# Recognizing an acidic surface on a ChrB domain

This site asks a binder to accommodate many carboxylates, the arginines scattered among them and a patch of nonpolar rings. It belongs to a ChrB C-terminal domain-containing protein from Actinomycetes, and the binder is an antibody Fv. All structures and outcomes here are predictions, untested by experiment.

Target sequence: MRWATRAGVHIDRAACAWLIRRFLDPDAEFVFVSDAAEVPADSTPFDMRGVELGHHGGDCSFETILRRHELTDPVLWRIAEIVHEADLDDERFDAPEAPGLDVVLRGLSMTGDDEHTLTISGPVFDGLYEFHRRRLLLGREPA

Starting design: VH: QVQLQQSRAELARPGASVKMSCKASGYKRKNIIMQWVKQRPGQALEWIGYIQPGKGETKNNQKFKDKATLTADKSSSTAYMQLSSLTSDDSAVYYCARGLYSASYWGQGTTLTVSS VL: DIVLTQSPAILSVTPGDSVSLSCRASQSIMPLLHWYQQRSHESPRLLITYAALLRSGIPSRFSGNGSGTDFTLNINSVETEDFGMYFCQQVKDEPLTFGGGTKLEIK

Modelled complex:
Amino acid sequence: MRWATRAGVHIDRAACAWLIRRFLDPDAEFVFVSDAAEVPADSTPFDMRGVELGHHGGDCSFETILRRHELTDPVLWRIAEIVHEADLDDERFDAPEAPGLDVVLRGLSMTGDDEHTLTISGPVFDGLYEFHRRRLLLGREPA
Amino acid sequence: QVQLQQSRAELARPGASVKMSCKASGYKRKNIIMQWVKQRPGQALEWIGYIQPGKGETKNNQKFKDKATLTADKSSSTAYMQLSSLTSDDSAVYYCARGLYSASYWGQGTTLTVSS
Amino acid sequence: DIVLTQSPAILSVTPGDSVSLSCRASQSIMPLLHWYQQRSHESPRLLITYAALLRSGIPSRFSGNGSGTDFTLNINSVETEDFGMYFCQQVKDEPLTFGGGTKLEIK
Repeated sequence: MRWATRAGVHIDRAACAWLIRRFLDPDAEFVFVSDAAEVPADSTPFDMRGVELGHHGGDCSFETILRRHELTDPVLWRIAEIVHEADLDDERFDAPEAPGLDVVLRGLSMTGDDEHTLTISGPVFDGLYEFHRRRLLLGREPA
Repeated sequence: QVQLQQSRAELARPGASVKMSCKASGYKRKNIIMQWVKQRPGQALEWIGYIQPGKGETKNNQKFKDKATLTADKSSSTAYMQLSSLTSDDSAVYYCARGLYSASYWGQGTTLTVSS
Repeated sequence: DIVLTQSPAILSVTPGDSVSLSCRASQSIMPLLHWYQQRSHESPRLLITYAALLRSGIPSRFSGNGSGTDFTLNINSVETEDFGMYFCQQVKDEPLTFGGGTKLEIK
């Protein structure tokens, strides 16, 4: 399935692409557009102004996708706190990973195009997920 | 280190108003999302609402719409709650807590006693 | 408003016992449930978020599970410092309501 988002990938957009590919659509293809008018008719839009899977009511796009698709994985909700803290200037969550992750992803977006950023950030979010998955299963910090 | 310091205990008469404060310190940013919770003696916690100072937005539990007014001073990192038209039912401990949805930091509480 | 019903209202135990506290929601709240502890004369303390994620600094004898409408807080081998009130809170829809609480007390 094709998914469309605004060009200029940042942490919320990169996290959403990871979430879509890993949990919603393993065959996801991403297209990058400059605005909503350029969204292809066969594409599901996300993380851009005015779309269903975007920022709503103080939620980042990652949180909106979790709510709309009723995803119940607690690790995804922990990642949502991290993505929210990195993306939004409201300091709602205590997420010590967020500033470092944000700087890394912003730097990646400066060294390559959007597809490059998604290619590198995918494994980064895989690692973040695995760390917190093991934390949940063990009830303590993984080794 | 993050701390929330609430104003001292209040004693008020029925029909009066009080304004209590919650000051955040040790915080790296000036914007503080602050929520407020009521607890009558021996009873459960009751959600009042929150204020998001950077956006100037407030959300109140409908039950408290005409009772509680939430404001904030961004420059001093202080949130305020004004309770109006006080009755004995307003006698409670009032907590502020930092954050929305997951309140990791709580103030020490402000006790309000409303009596004739 | 989403109603949270906690049971039992009072749970009397001896230190070393393992216990489970129940929170039931009037409608599905996904995993959007938090657990708080409140000792006598103290502010609430966040223990668990999203039904299952233990907060930093909380002892590993605490755990949580559930999704949808039925949620459980577990305490393995209760210690004397664990006595007090326990509240669940839903964070799916405003108002962000709390349960009525379970008092954990020494037998």

H: and L: mark the binder's heavy and light chains, and unprefixed residues are the target's. Numbering is sequential along each chain, not by an antibody scheme.

Initially, the light chain covers the helix bearing P74, W77 and E81, while the heavy chain meets the loop from D89 to F93. Each round mutates the best design so far, and only improvements are carried forward.

## The W77 helix and the acidic loop

Round 1 tries L:P31A+L:Y50E, and the modelled interface deteriorates sharply. L:P31 in CDR-L1 normally rests on T72 and W77, while L:Y50 in CDR-L2 lies against P74 and W77 and hydrogen-bonds to E81. The variant has no reliable pose. Lost packing and a carboxylate facing E81 are plausible causes, though their effects cannot be separated.

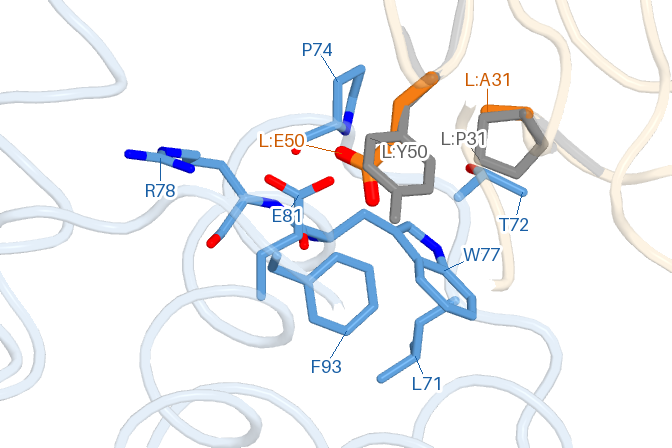
L:P31A+L:Y50E laid onto the earlier pose near T72, W77 and E81, with old side chains gray, new ones orange and target residues blue. These views use one predicted model apiece and draw its polar contacts as dashes; the text goes by what most predictions agree on, which may be fewer bonds.

With H:Y27F in round 2, the modelled interface is essentially unchanged. This CDR-H1 tyrosine only grazes E91, and phenylalanine makes no lasting contact, so the hydroxyl appears unimportant.

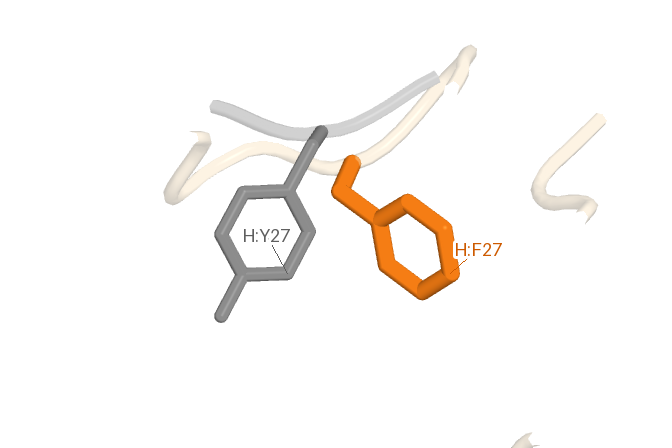
H:Y27F, with the old binder laid onto the new pose and no target residue near enough to draw.

In round 3, H:I33A+H:R98L makes the modelled interface deteriorate. H:I33 in CDR-H1 packs against D90 and R92, whereas alanine merely brushes E91. In CDR-H3, leucine forfeits the salt bridge from H:R98 to E91. A new backbone hydrogen bond from H:I32 to E91 apparently cannot repay the combined loss.

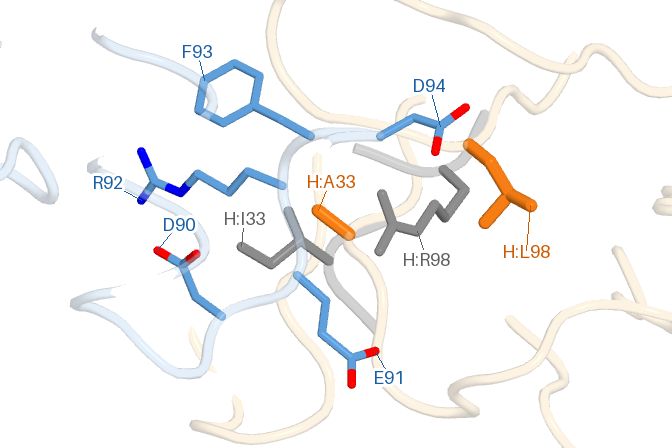
H:I33A+H:R98L beside the target loop from D90 to D94.

Round 4 combines H:R29H+H:Y101D+H:S102R+L:Y50R, and the modelled interface deteriorates severely. Beforehand, H:R29 pairs with D89 and E91, H:Y101 leans on F93, H:S102 skims E81 and F93, and L:Y50 covers the helix. The variant cannot be placed with confidence, so its contacts are unknown and no single mutation can be blamed.

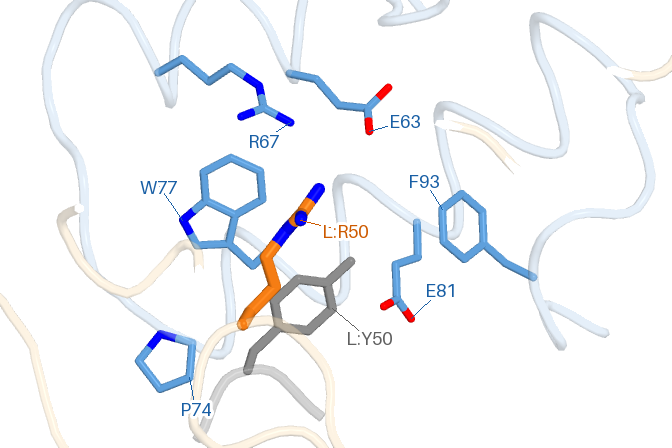
L:Y50R near P74, W77 and E81.

## The surface around R67, R92 and F93

Round 5 brings H:L100Y+L:M30I, and the modelled interface improves. In CDR-H3, tyrosine lies against R92 as leucine does, offering a flat face suited to arginine. In CDR-L1, branched isoleucine keeps methionine's contacts with E70 and W77 and adds T72. Either mutation could be responsible, and both are carried forward.

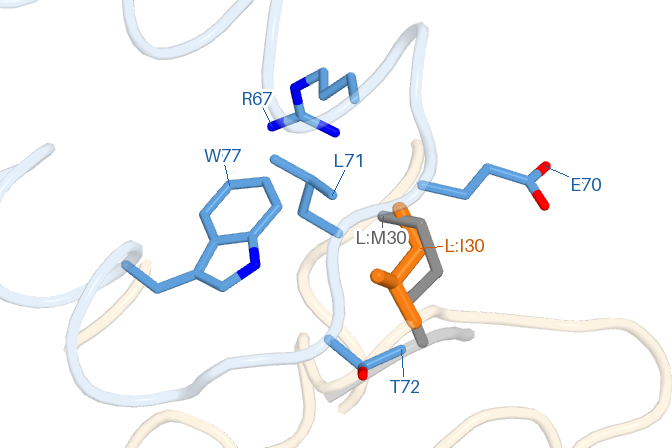
L:M30I beside E70, T72 and W77.

Adding H:I32R+H:Y101R in round 6 improves the modelled interface again. By now, both outgoing residues make only glancing contact. H:R32 forms a salt bridge with E85 and a hydrogen bond to the F93 backbone. H:R101 pairs with D59 and E63 and rests on F93, while H:S102 gains a hydrogen bond to E81. Reaching these carboxylates seems to outweigh placing H:R101 near the like-charged R67. Both arginines stay.

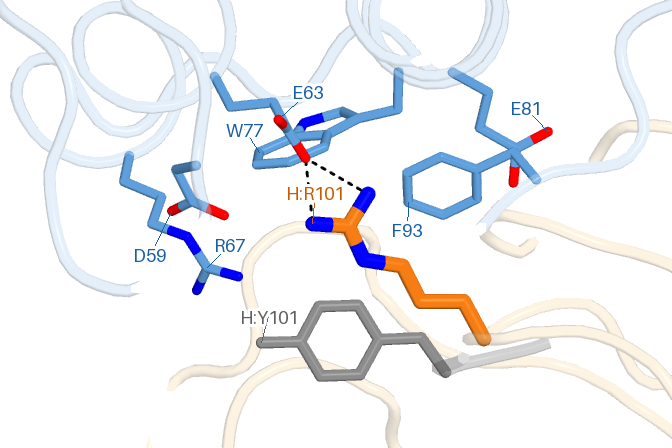
H:Y101R among D59, E63, R67 and F93.

After H:G99Y+L:A52W in round 7, the modelled interface holds level. Tyrosine packs against R92, which glycine scarcely reaches, and tryptophan takes over alanine's contact with P74. The pose shifts: H:K28 meets E91 and H:R29 bonds to D89, but H:R32 releases E85 and F93, and H:I33 leaves R92. The added bulk appears only to trade contacts, and is not kept.

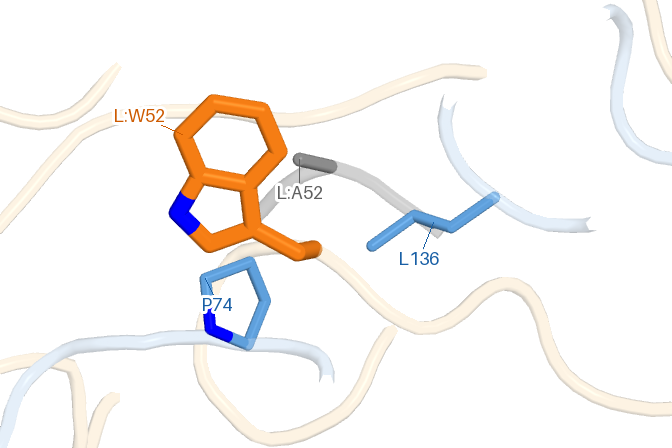
L:A52W beside P74 and L136.

Round 8 tests L:V91S alone, and the modelled interface improves. This CDR-L3 valine has no stable target contact, and serine only brushes R67, so direct contact explains little. Elsewhere, H:Y100 gains a hydrogen bond to R92 and H:R101 settles against W77, although H:S102 loses its bond to E81. The smaller, polar residue may let CDR-H3 seat better, and it joins the best design so far.

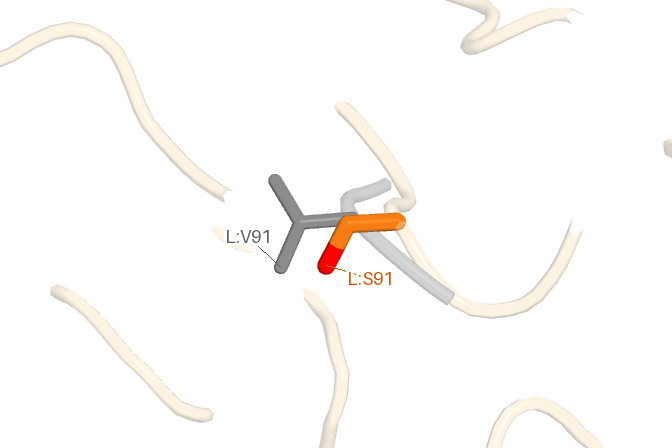
L:V91S, with no target residue close enough to be shown.

## CDR-H1, CDR-L1 and their neighbours

H:N31S, in round 9, leaves the modelled interface much as it is. Where asparagine grazes E91, serine hydrogen-bonds to the R92 backbone and touches F93, and H:E57 gains a salt bridge with R92. The contacts do not explain why no benefit follows, and asparagine remains.

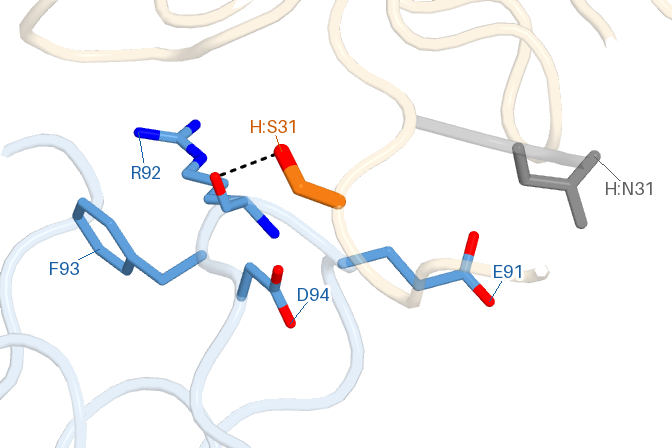
H:N31S near E91, R92, F93 and D94, with the old binder laid onto the new pose.

Under L:I30S+L:P31A in round 10, the modelled interface deteriorates. Serine exchanges isoleucine's packing against E70, T72 and W77 for a hydrogen bond to the L71 backbone. Alanine keeps proline's contact with T72 but loses W77. Both positions thus withdraw from the indole, suggesting that nonpolar cover is worth more here than the new polar bond.

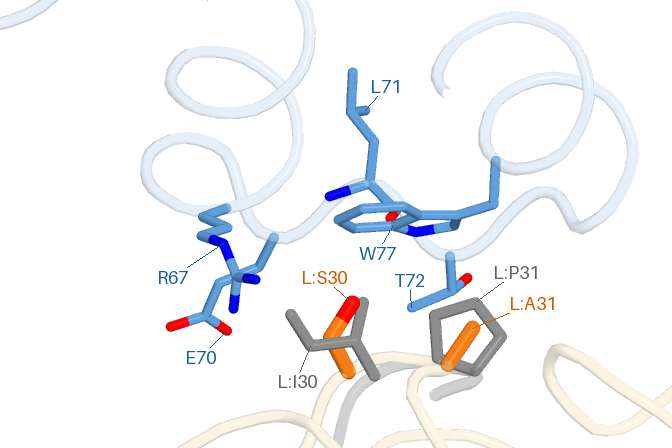
L:I30S+L:P31A near E70, L71, T72 and W77.

Round 11 pairs H:N31S+H:K55T, with no appreciable change in the modelled interface. Serine again bonds to the R92 backbone, now touching both F93 and D94. In CDR-H2, threonine gives up lysine's faint contact with D90. H:R32 trades its bonds to E85 and F93 for a main-chain hydrogen bond with E91, so gains and losses may cancel. The pair is set aside.

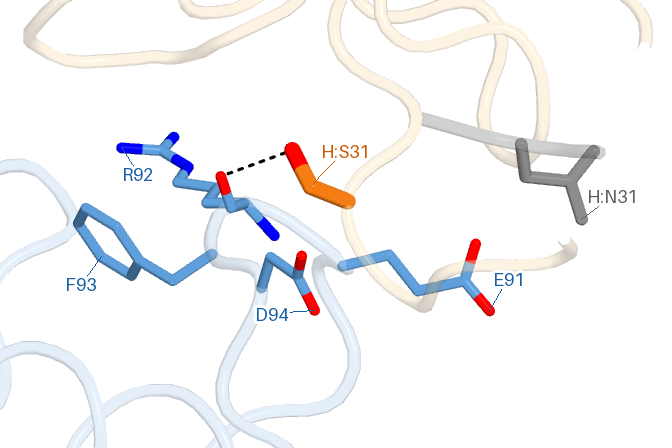
H:N31S beside the stretch from E91 to D94, with the old binder superposed on the new pose.

Round 12 introduces H:N31S+H:G54K+H:Y100F+L:L53I, and the modelled interface improves. H:S31 and H:R32 behave as in round 11, and H:R29 gains a salt bridge with D94. Where glycine offers no steady contact, H:K54 hydrogen-bonds to the D89 backbone and lies along E91. H:F100 loses tyrosine's hydrogen bond to R92 but still covers R92 and F93, and L:I53 preserves leucine's packing against P74 and L136.

A lysine reaching into an acidic loop is an attractive explanation, especially as H:N31S alone makes little difference in round 9, but no variant isolates it. All four mutations are carried forward.

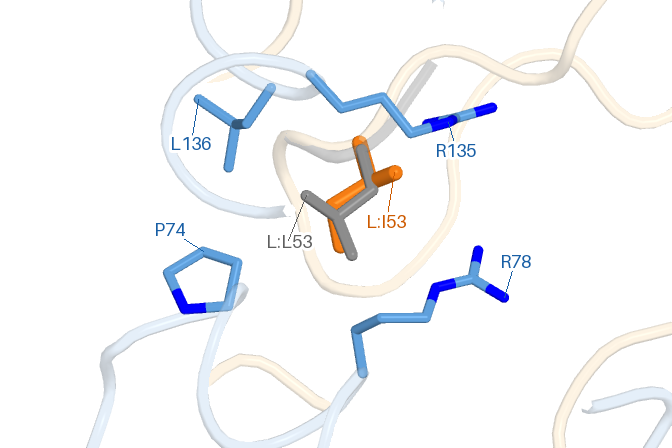
L:L53I among P74, R78, R135 and L136.

## Charged partners across the site

With H:S31R+H:R32H+L:L32T+L:S56D in round 13, the modelled interface deteriorates greatly. H:R31 pairs with E91 but abandons serine's hold on R92, F93 and D94, and H:R29 also lets go of D94. H:H32 still bonds to E91, and H:I33 and H:Q52 now do too. L:T32 retains leucine's contact with W77, while L:D56 turns a slight touch on R135 into a salt bridge. Crowding around E91 at the expense of D94, or a more polar neighbour for W77, may be costly, but the contacts do not explain so large a decline.

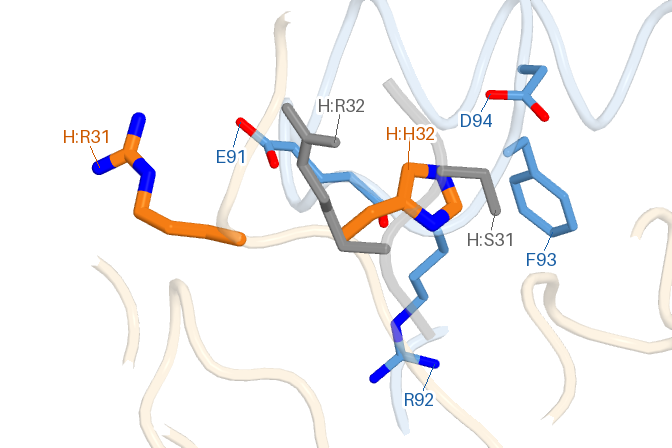
H:S31R+H:R32H facing E91, R92, F93 and D94.

The single mutation L:Y50K in round 14 causes the modelled interface to deteriorate. Lysine replaces tyrosine's hydrogen bond to E81 with a salt bridge and lies against W77 and R78, but no longer reaches P74. L:A52 also loses P74, and H:R101 loses W77. New contacts from H:S31 to D94, H:E57 to R92 and L:P31 to P74 do not compensate. The ring's fit probably matters more than complementary charge, a reading consistent with the glutamate and arginine variants of rounds 1 and 4.

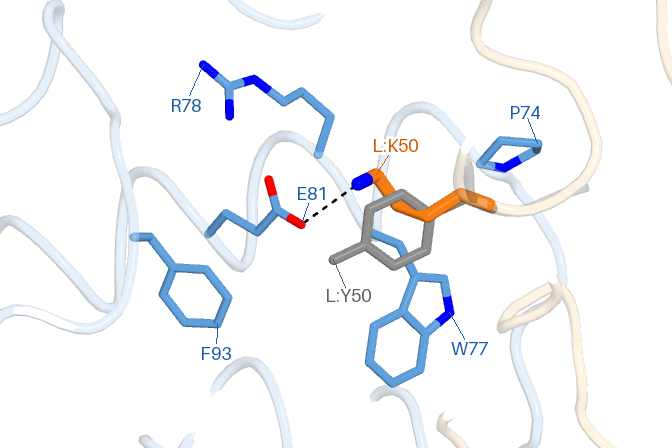
L:Y50K beside P74, W77, R78 and E81.

Round 15 makes L:S28R+L:S91R, and the modelled interface deteriorates steeply. Both serines have only marginal contacts. L:R28 forms a salt bridge with E70, whereas L:R91 puts positive charge beside R67. H:S31 loses R92 and F93, and H:R32 shifts its hydrogen bonding from E91 to F93, although H:E57 and H:F100 gain bonds to R92. Repulsion and bulk at L:R91 would fit the benefit of serine in round 8, but L:S28R may also contribute.

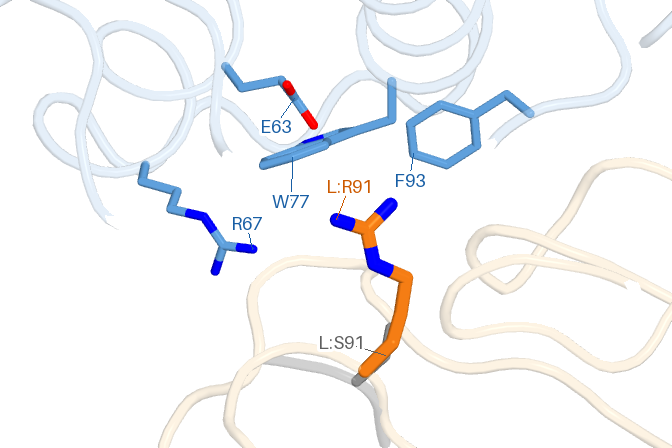
L:S91R near E63, R67, W77 and F93.

## The whole interface

The best design overall comes from round 12. Its modelled interface is confidently predicted and greatly improved over the start, and it carries H:N31S+H:I32R+H:G54K+H:L100F+H:Y101R with L:M30I+L:L53I+L:V91S.

Final design: VH: QVQLQQSRAELARPGASVKMSCKASGYKRKSRIMQWVKQRPGQALEWIGYIQPKKGETKNNQKFKDKATLTADKSSSTAYMQLSSLTSDDSAVYYCARGFRSASYWGQGTTLTVSS VL: DIVLTQSPAILSVTPGDSVSLSCRASQSIIPLLHWYQQRSHESPRLLITYAAILRSGIPSRFSGNGSGTDFTLNINSVETEDFGMYFCQQSKDEPLTFGGGTKLEIK

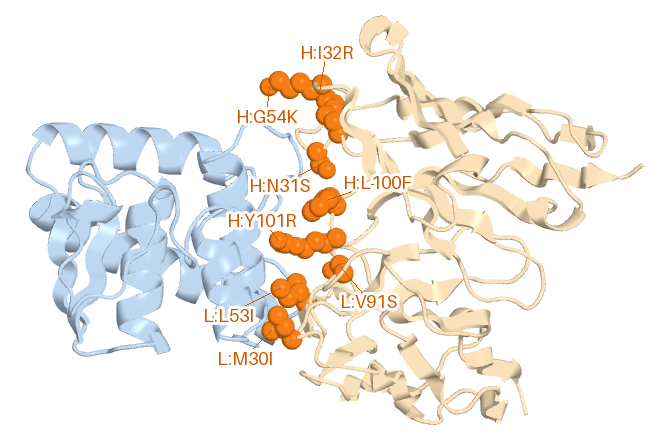
The final complex, with the target pale blue, the binder pale orange and side chains that differ from the start as orange spheres.

Around T72, P74 and W77, the predictions favor close nonpolar cover from L:I30, L:P31, L:L32 and L:I53, with L:Y50 supplying both an aromatic ring and a hydrogen bond to E81. Near R67, they prefer the small, neutral L:S91.

In the heavy chain, they favor long basic side chains facing acidic patches: H:R101 at D59 and E63, H:R29 at D94, and H:K54 by D89 and E91. H:S31, H:R32 and H:Q52 hydrogen-bond to the target loop's backbone, while H:I33 and the aromatic H:F100 pack against R92. Most of these preferences rest on contacts and combined mutations, with the clearest evidence at L:Y50 and L:S91.

The predictions disfavor replacing L:Y50 with a charged residue, trimming the side chains around W77, and removing H:I33 and H:R98 together. Arginine in place of L:S91 is also suspect. Even on this acidic surface, a new salt bridge is not expected to strengthen binding if it displaces well-fitted packing or backbone hydrogen bonds.